The starting design is an antibody Fv against a DUF2795 domain-containing protein from Cupriavidus.

Target sequence: MTQKQTDQGKSGSSGKGAAQGGKGGEGGREEPSPIDVQKSLKGIDFPATKDDILSRARDGGASEEVMAELEQLPERDYDSPAEISRELGKLH

Starting design: VH: EVQLVQSGAEVKKPGASVKVSCKASGYTVTDTSTHWVRQAPGQGLEWIGYIYPFFEIISYRRKFQGRVTMTADTSTSTVYMELSSLRSEDTAVYYCARTTDETFSFDYWGQGTLVTVSS VL: DVQVTQSPSSLSASVGDRVTITCRSSQSLLGPDGNNRLSWYLHKPGKAPQLLIYEASNLESGVPDRFSGSGSGTDFTLTISSLQPEDFATYYCQQAVRATVTFGQGTKVEIK

The predicted pose of the binder on its target:
């Protein structure tokens, strides 16, 4: 059994990616790739709260785009990476 | 088709170690978690822990902390569980199992590996 | 750890009988998504366990519909509506809250 890391103190950044079928300077920001989101969570311990996820991602070097994506997760306990992916899938 | 095939039976003396392999086919072992469960003679099922290679998660039930090591070789689609400092109480059939995404429900299991620890 | 306890520990039954097995948890297994983190398995000697029911009441693909699960929170039931010869086995409930797994002690269903 892994133990949850209790160190946190970062507020999430507000983030808005305008994803369009066409691109070219419009909006200026692309949504992060699913792989980039997943990589930022390597080493995460479960169970995890949303704050734990955000903290792990930040420590994992997540970009502003990845953090903005994760900030949209519902406030709940997560017991596996699959639960995180499921909630992210609902956002798109 | 999804399949997990485990290494063969082992006979060990107390104090030794055993390493059981679990080769997966029909899915990507990197992107799923693999759990280990054992059953000692006359006993029920006992969860040991799991490994999720992509996220670099390894988690052990507290009872086994310090004696169990789980690793994965993604190039061969194989997960390993090593149990050290064996005692007679470790005699059991050891299973690997994969979870579904939803609930830690184990939809596919290996065939089991009997490990016998005797003097 | 969350403990789950099954009842009965064993029972004798005949082909065609309706069988019920209960599983009680020391803590609620209801997740924040509204789904219960409880599964049921069938296990025969020399074979791997087989998943029957997940999330308390969902029938796993390929499992006959004589198996059903019910309950929520702390009290759960597995029902076999008409016992078949292949159903003589040991049955386990399994919880998975807070990223840990615990199995019940098992219920052995024997031929009368």
């Amino acid at each position: 059994m892994t133990q949850k890391q209790t160190d946190q103190g970062k507020s999430g950044s507000s983030g808005k990616g305008a994803a369009q079928g066409g691109k070219g300077g419009e909006g200026g920001r692309e949504e992060p790739s699913p792989i980039d989101v997943q990589k930022s969570l390597k080493g995460i311990d479960f169970p995890a709260t949303k704050d734990d996820i955000l903290s792990r991602a930040r420590d994992g070097g997540a970009s502003e785009e990845v953090m903005a994506e994760l900030e949209q997760l519902p406030e709940r306990d997560y017991d596996s990476p699959a639960e995180i992916s499921r909630e992210l899938g609902k956002l798109h | 088709e999804v399949q997990l095939v485990q290494s063969g039976a082992e006979v060990k003396k107390p104090g030794a170690s055993v390493k059981v392999s679990c080769k997966a086919s029909g899915y990507t072992v990197t992107d799923t978690s693999t759990h280990w469960v054992r059953q000692a003679p006359g006993q029920g099922l006992e969860w040991i822990g799991y490994i999720y290679p992509f996220f670099e998660i390894i988690s052990y039930r507290r009872k086994f902390q310090g004696r169990v090591t789980m690793t994965a070789d993604t190039s061969t689609s194989t997960v390993y569980m090593e149990l050290s400092s064996l005692r007679s109480e470790d005699t059991a059939v050891y299973y690997c199992a994969r979870t579904t995404d939803e609930t830690f429900s184990f939809d596919y299991w290996g065939q089991g590996t009997l490990v016998t620890v005797s003097s | 750890d969350v403990q789950v306890t099954q009842s009965p520990s064993s029972l004798s039954a005949s082909v065609g009988d309706r069988v019920t097995i209960t599983c009680r948890s020391s803590q609620s297994l209801l997740g924040p998504d509204g789904n219960n983190r409880l599964s049921w398995y069938l296990h025969k000697p020399g074979k791997a366990p087989q998943l029957l029911i997940y999330e308390a009441s969902n029938l796993e693909s390929g499992v006959p519909d004589r198996f059903s699960g019910s309950g929520s929170g702390t009290d759960f039931t597995l029902t076999i509506s008409s016992l078949q010869p292949e159903d003589f086995a040991t049955y386990y409930c399994q919880q998975a809250v807070r990223a840990t797994v615990t199995f019940g002690q098992g219920t052995k269903v024997e031929i009368k």

Every structure here comes from a model, and every binding outcome is computed from those structures rather than measured. HC and LC mark the antibody's heavy and light chains, each numbered sequentially.

CDR-H2 supplies a mostly hydrophobic face: HC Y52, F54, F55 and I57 together cover target Q38, L41, F46 and P81, while HC E56 pairs with target K42. In CDR-H3, HC D101 and F104 meet target A82 and S80. The light chain lies along the charged target residues R76, D77, D79 and E83 and reaches F46 and P47. Each swap is made on the parent, meaning the best design so far.

## Design 1: HC I57V

HC I57, in CDR-H2, rests against target F46 and P81. I'd call I57V neutral for predicted binding, and the parent stays.

Valine keeps both contacts, so the extra methyl group seems dispensable. The pose shifts, bringing HC E102 onto target E83, while HC D101 leaves target A82 and LC A99 leaves target P47.

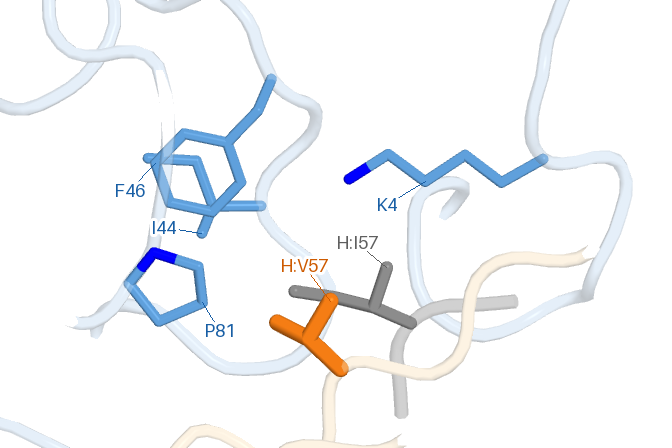
HC I57V with target K4, I44, F46 and P81, showing the old side chain in gray, the new one in orange and target residues in blue. Throughout, dashed lines are the polar contacts of just the one model drawn; the description keeps to bonds found in a majority of the models.

## Design 2: LC R37N

LC R37, in CDR-L1, forms salt bridges with target D79 and E83, close to the like charge of target R76. The R37N variant is predicted to bind less strongly.

The model finds no reliable pose. A short, neutral asparagine cannot form those salt bridges, which probably outweighs any relief of repulsion.

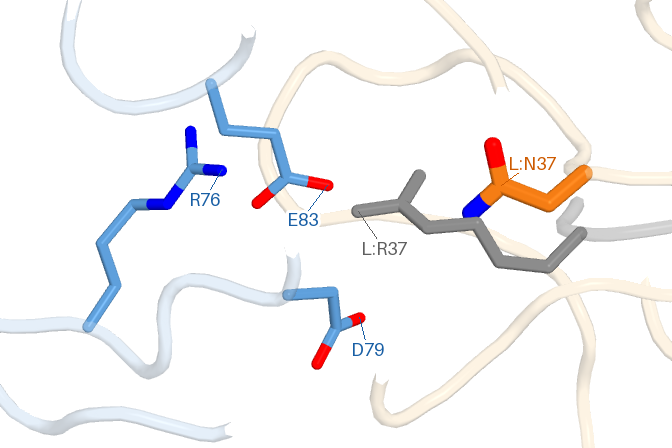
LC R37N with target R76, D79 and E83.

## Design 3: LC V97K

LC V97, in CDR-L3, only grazes target D79. Of the two, the parent and the V97K variant, the better predicted binder is the parent.

Lysine might seem a natural partner for aspartate, but no dependable pose emerges to show a pairing. The compact, branched valine may instead be supporting the loop's shape.

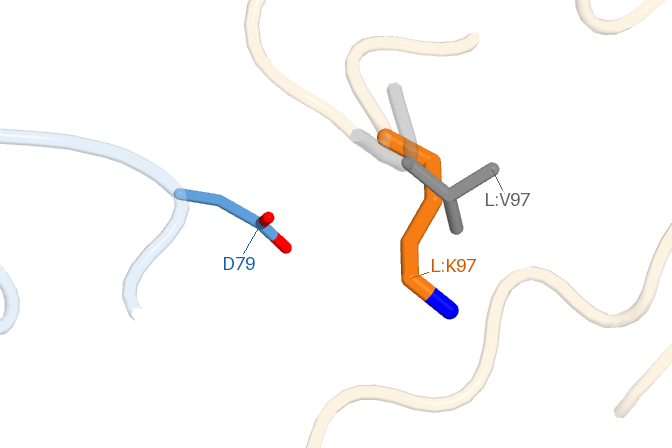
LC V97K beside target D79.

## Design 4: HC F54W

HC F54, in CDR-H2, lies against Q38 on a target helix. For the F54W variant, computed binding is weaker than the parent's.

Its placement on the target is uncertain. Tryptophan is still aromatic, but its larger double ring may fit poorly against the helix.

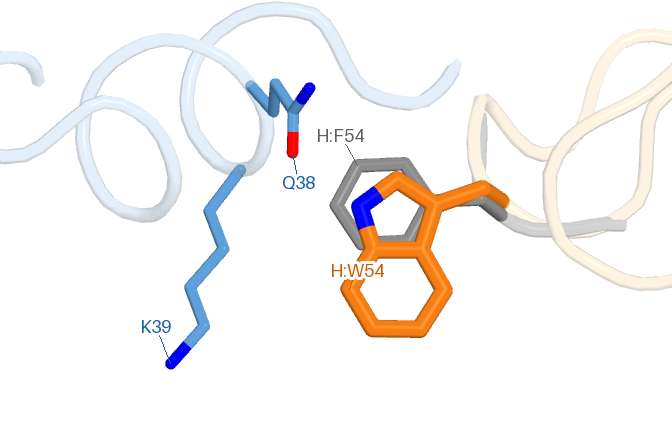
HC F54W laid onto the parent's pose, with target Q38 and K39.

## Design 5: LC P32I

LC P32, in CDR-L1, leans on target R76. I'd call P32I a loser for predicted binding.

The variant has no convincing pose. Proline restricts the backbone, so replacing it may loosen the turn that presents this loop to the target.

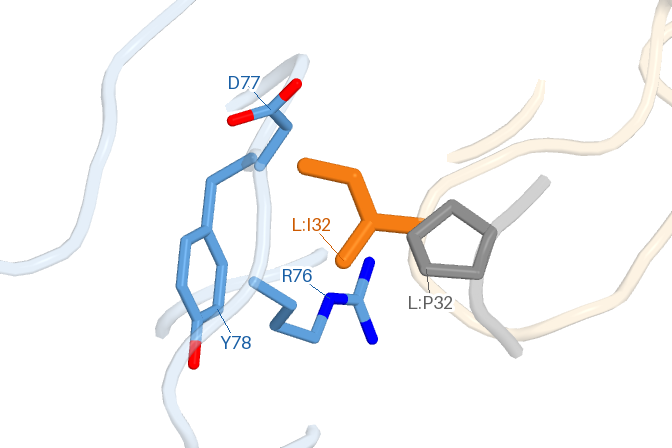
LC P32I laid onto the parent's pose, with target R76, D77 and Y78.

## Design 6: HC Y50A

HC Y50, at the start of CDR-H2, makes only glancing contact with target F46. The Y50A variant is expected to bind less strongly.

No pose is well supported, and so light a contact hardly explains the loss. The tyrosine ring may brace neighboring binder residues in a way alanine cannot.

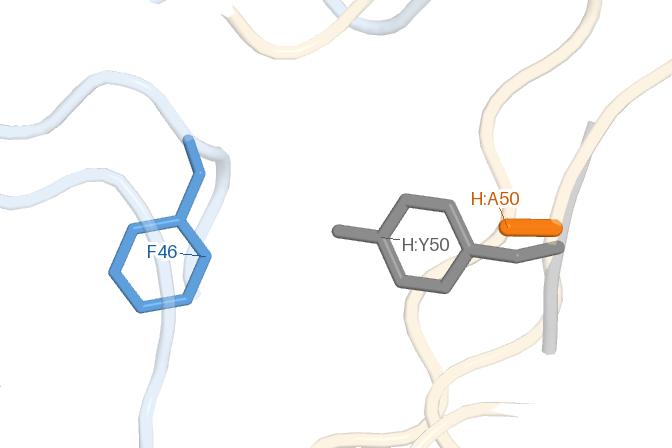
HC Y50A laid onto the parent's pose, with target F46.

## Design 7: LC D33E

LC D33, in CDR-L1, just brushes target R76 and R86. Between the parent and the D33E variant, the better predicted binder is the variant, by a wide margin. It becomes the parent.

Glutamate forms salt bridges with both arginines and lies along R86. Its extra methylene probably supplies the reach that aspartate lacks, outweighing the like charge of nearby target E87. The pose also shifts: HC F54 gains contact with target K42, HC E56 loses its salt bridge to that lysine, and HC D101 and F104 come away from target A82 and S80.

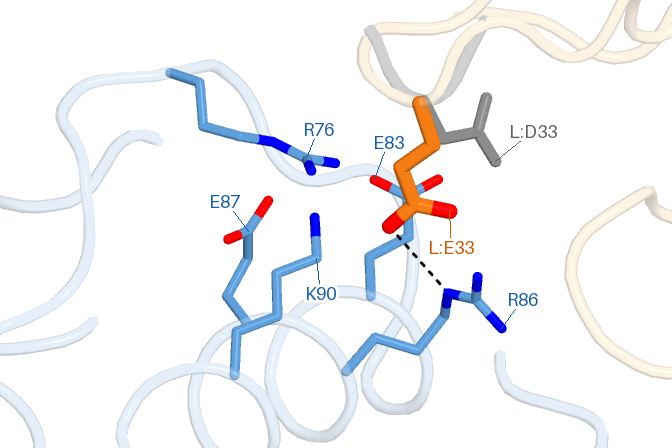
LC D33E with target R76, E83, R86, E87 and K90, the old binder laid onto the new pose.

## Design 8: HC Y52I

HC Y52, in CDR-H2, touches target P81 in the starting design but has no consistent contact in the current parent. The Y52I variant's computed binding is far weaker than the parent's.

The model cannot place it with confidence, and the parent's contacts do not explain the drop. A branched isoleucine may disturb a loop organized around the flat ring.

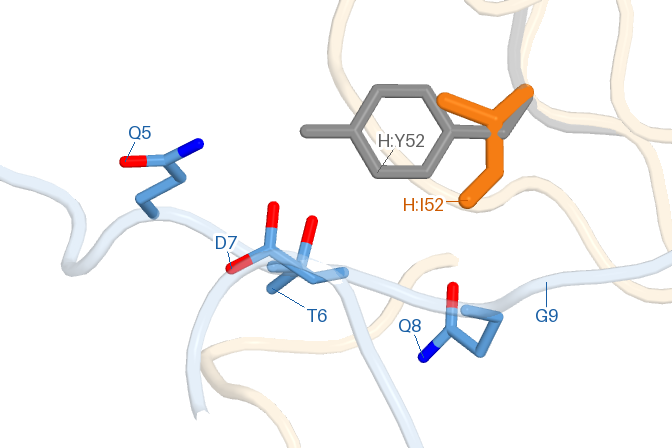
HC Y52I laid onto the parent's pose, with target Q5, T6, D7, Q8 and G9.

## Design 9: HC E56N

HC E56, in CDR-H2, still rests against target K42, though without the salt bridge. I'd call E56N a heavy loser for predicted binding.

No trustworthy pose results. Asparagine is both shorter and uncharged, and either difference could matter beside the lysine.

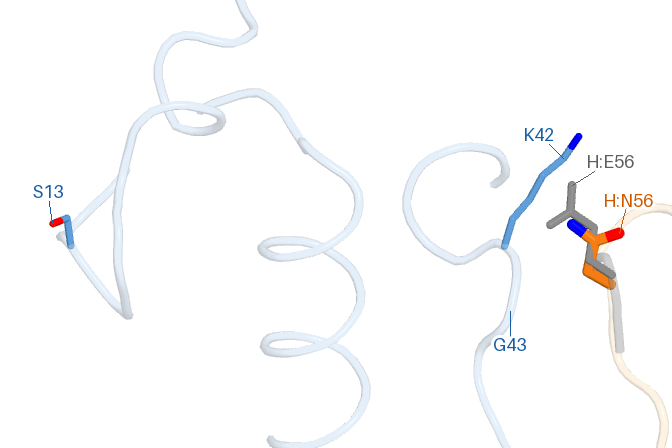
HC E56N with target S13, K42 and G43.

## Design 10: HC S59T

HC S59, in CDR-H2, has no lasting contact with the target. The S59T variant is predicted to bind less strongly.

Threonine makes none either, although the pose shifts. Direct contacts offer no explanation, but the added methyl may crowd its neighbors within the antibody.

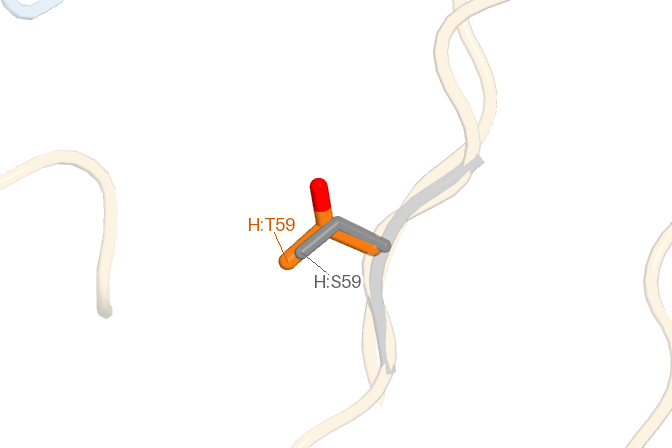
HC S59T, the old binder laid onto the new pose, with no target residue close enough to draw.

## Design 11: HC T100N

HC T100, in CDR-H3, only skims target T6. Of the parent and the T100N variant, the better predicted binder is the variant, which is carried forward.

Asparagine has no stable target contact itself. In the shifted pose, however, HC D101 gains a backbone hydrogen bond to target S80, and HC F104 settles against target D79 and S80. The benefit seems to come from repositioning the loop.

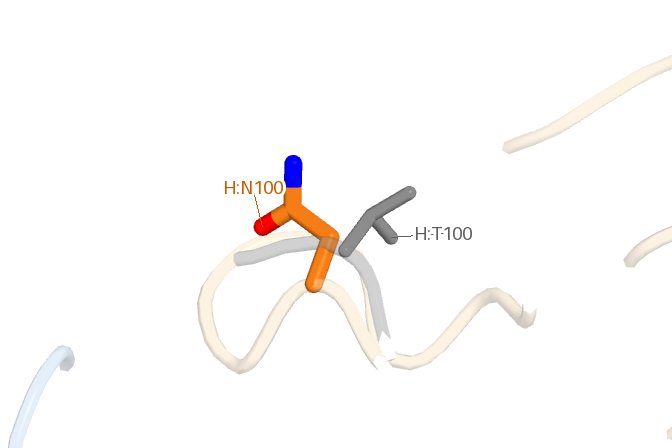
HC T100N, the old binder laid onto the new pose, with no target residue in drawing range.

## Design 12: HC F54I

HC F54 now contacts both Q38 and K42 on the target. For the F54I variant, modelled binding is far weaker than the parent's.

Isoleucine keeps Q38 but loses K42. Since tryptophan also fares worse on the earlier parent, this site appears to need phenylalanine's particular size and flat shape, beyond hydrophobicity alone.

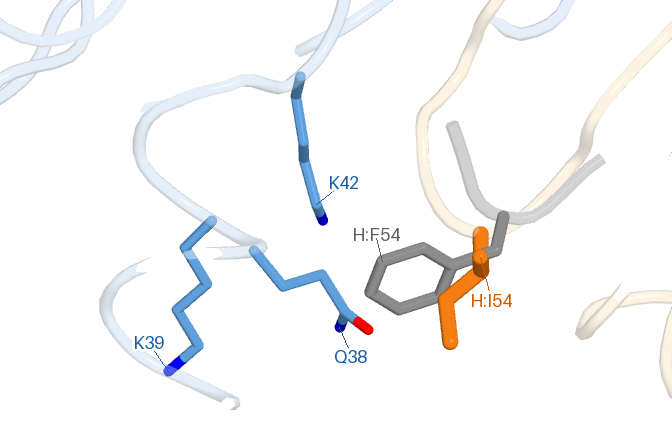
HC F54I with target Q38, K39 and K42.

## Design 13: HC T99G

HC T99, at the base of CDR-H3, makes no persistent target contact. I'd call T99G a winner for predicted binding, and this design becomes the parent.

Glycine adds no contact of its own, but HC D101 now nestles against target S80 and A82 and hydrogen bonds to the A82 backbone. Less bulk or more backbone freedom probably lets the loop seat more closely.

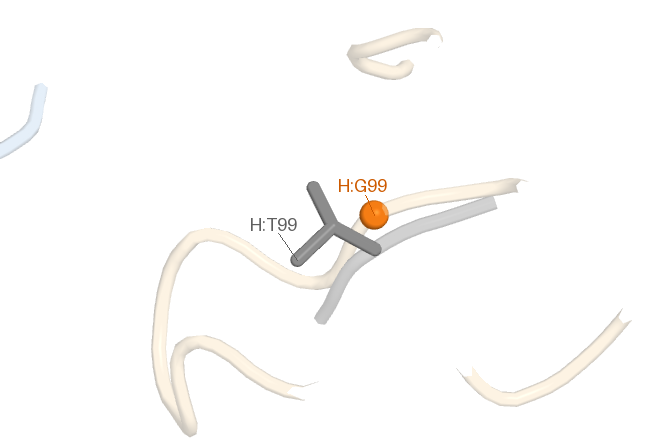
HC T99G, with no target residue near enough to draw.

## Design 14: HC D101K

HC D101, in CDR-H3, holds target S80 and A82 through both packing and hydrogen bonds. The D101K variant is expected to bind far less strongly.

The pose shifts, the hydrogen bonds vanish, and lysine merely grazes A82. A short carboxylate likely suits the exposed backbone amides at the start of this target helix, whereas lysine's charged tip cannot accept their hydrogen bonds.

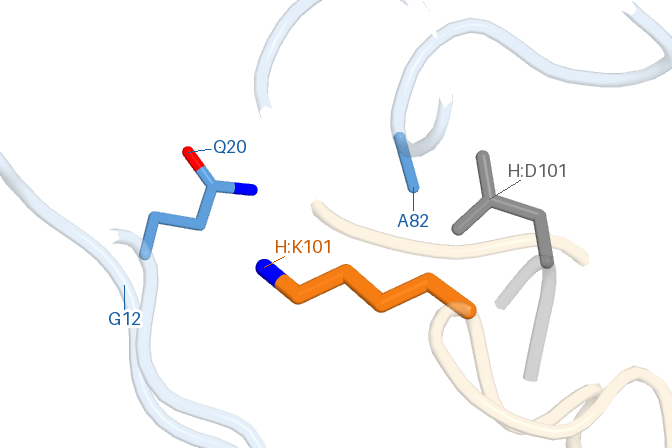
HC D101K with target G12, Q20 and A82, the old binder laid onto the new pose.

## Design 15: LC A99Y

LC A99, in CDR-L3, sits against target F46. Between the parent and the A99Y variant, the better predicted binder is the parent, by far.

The variant adopts a different pose, in which tyrosine contacts target E31 and P34 and shares a backbone hydrogen bond with E31. The ring is probably too large for the space beside F46.

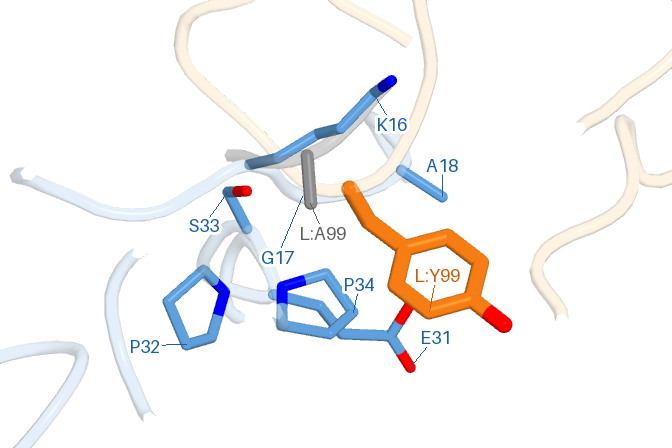
LC A99Y with target K16, G17, A18, E31, P32, S33 and P34, the old binder laid onto the new pose.

## The best design and what the predictions favor

Design 13 ranks highest, combining HC T99G/T100N with LC D33E. It is predicted to bind far better than the starting design, and its interface is modelled with confidence.

Final sequence: VH: EVQLVQSGAEVKKPGASVKVSCKASGYTVTDTSTHWVRQAPGQGLEWIGYIYPFFEIISYRRKFQGRVTMTADTSTSTVYMELSSLRSEDTAVYYCARGNDETFSFDYWGQGTLVTVSS VL: DVQVTQSPSSLSASVGDRVTITCRSSQSLLGPEGNNRLSWYLHKPGKAPQLLIYEASNLESGVPDRFSGSGSGTDFTLTISSLQPEDFATYYCQQAVRATVTFGQGTKVEIK

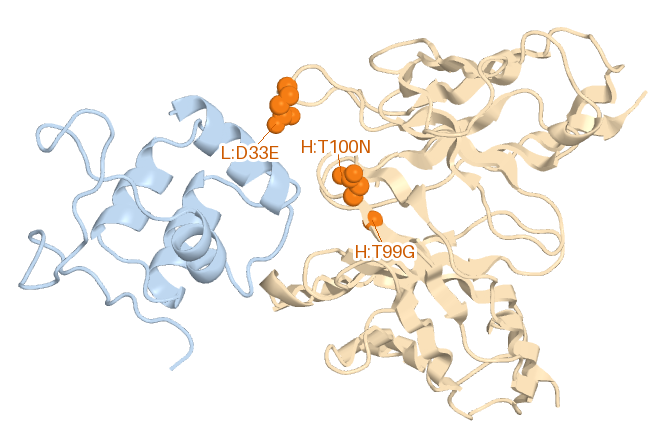
The final complex, with the target in pale blue, the binder in pale orange and the side chains that differ from the start as orange spheres.

Against the target's Q38 to F46 stretch and P81, the predictions favor an aromatic CDR-H2, with tyrosine at HC 50 and 52, phenylalanine at HC 54 and glutamate at HC 56 beside target K42. HC F55 adds packing and a backbone hydrogen bond to target G43, though no swap tests it. HC 57 accepts isoleucine or valine.

On the charged face, they favor complementary side chains with enough reach: glutamate at LC 33 for target R76 and R86, and arginine at LC 37 for target E83. Around target S80 and A82, they favor HC D101 and F104, apparently positioned by glycine at HC 99 and asparagine at HC 100.

They argue against added bulk at HC 54, HC 59 and LC 99, isoleucine in place of the rings at HC 52, HC 54 and LC 32, and lysine at HC 101 or LC 97. Overall, the modelled target prefers closely fitted rings, charges that reach their partners, and loops shaped to present both.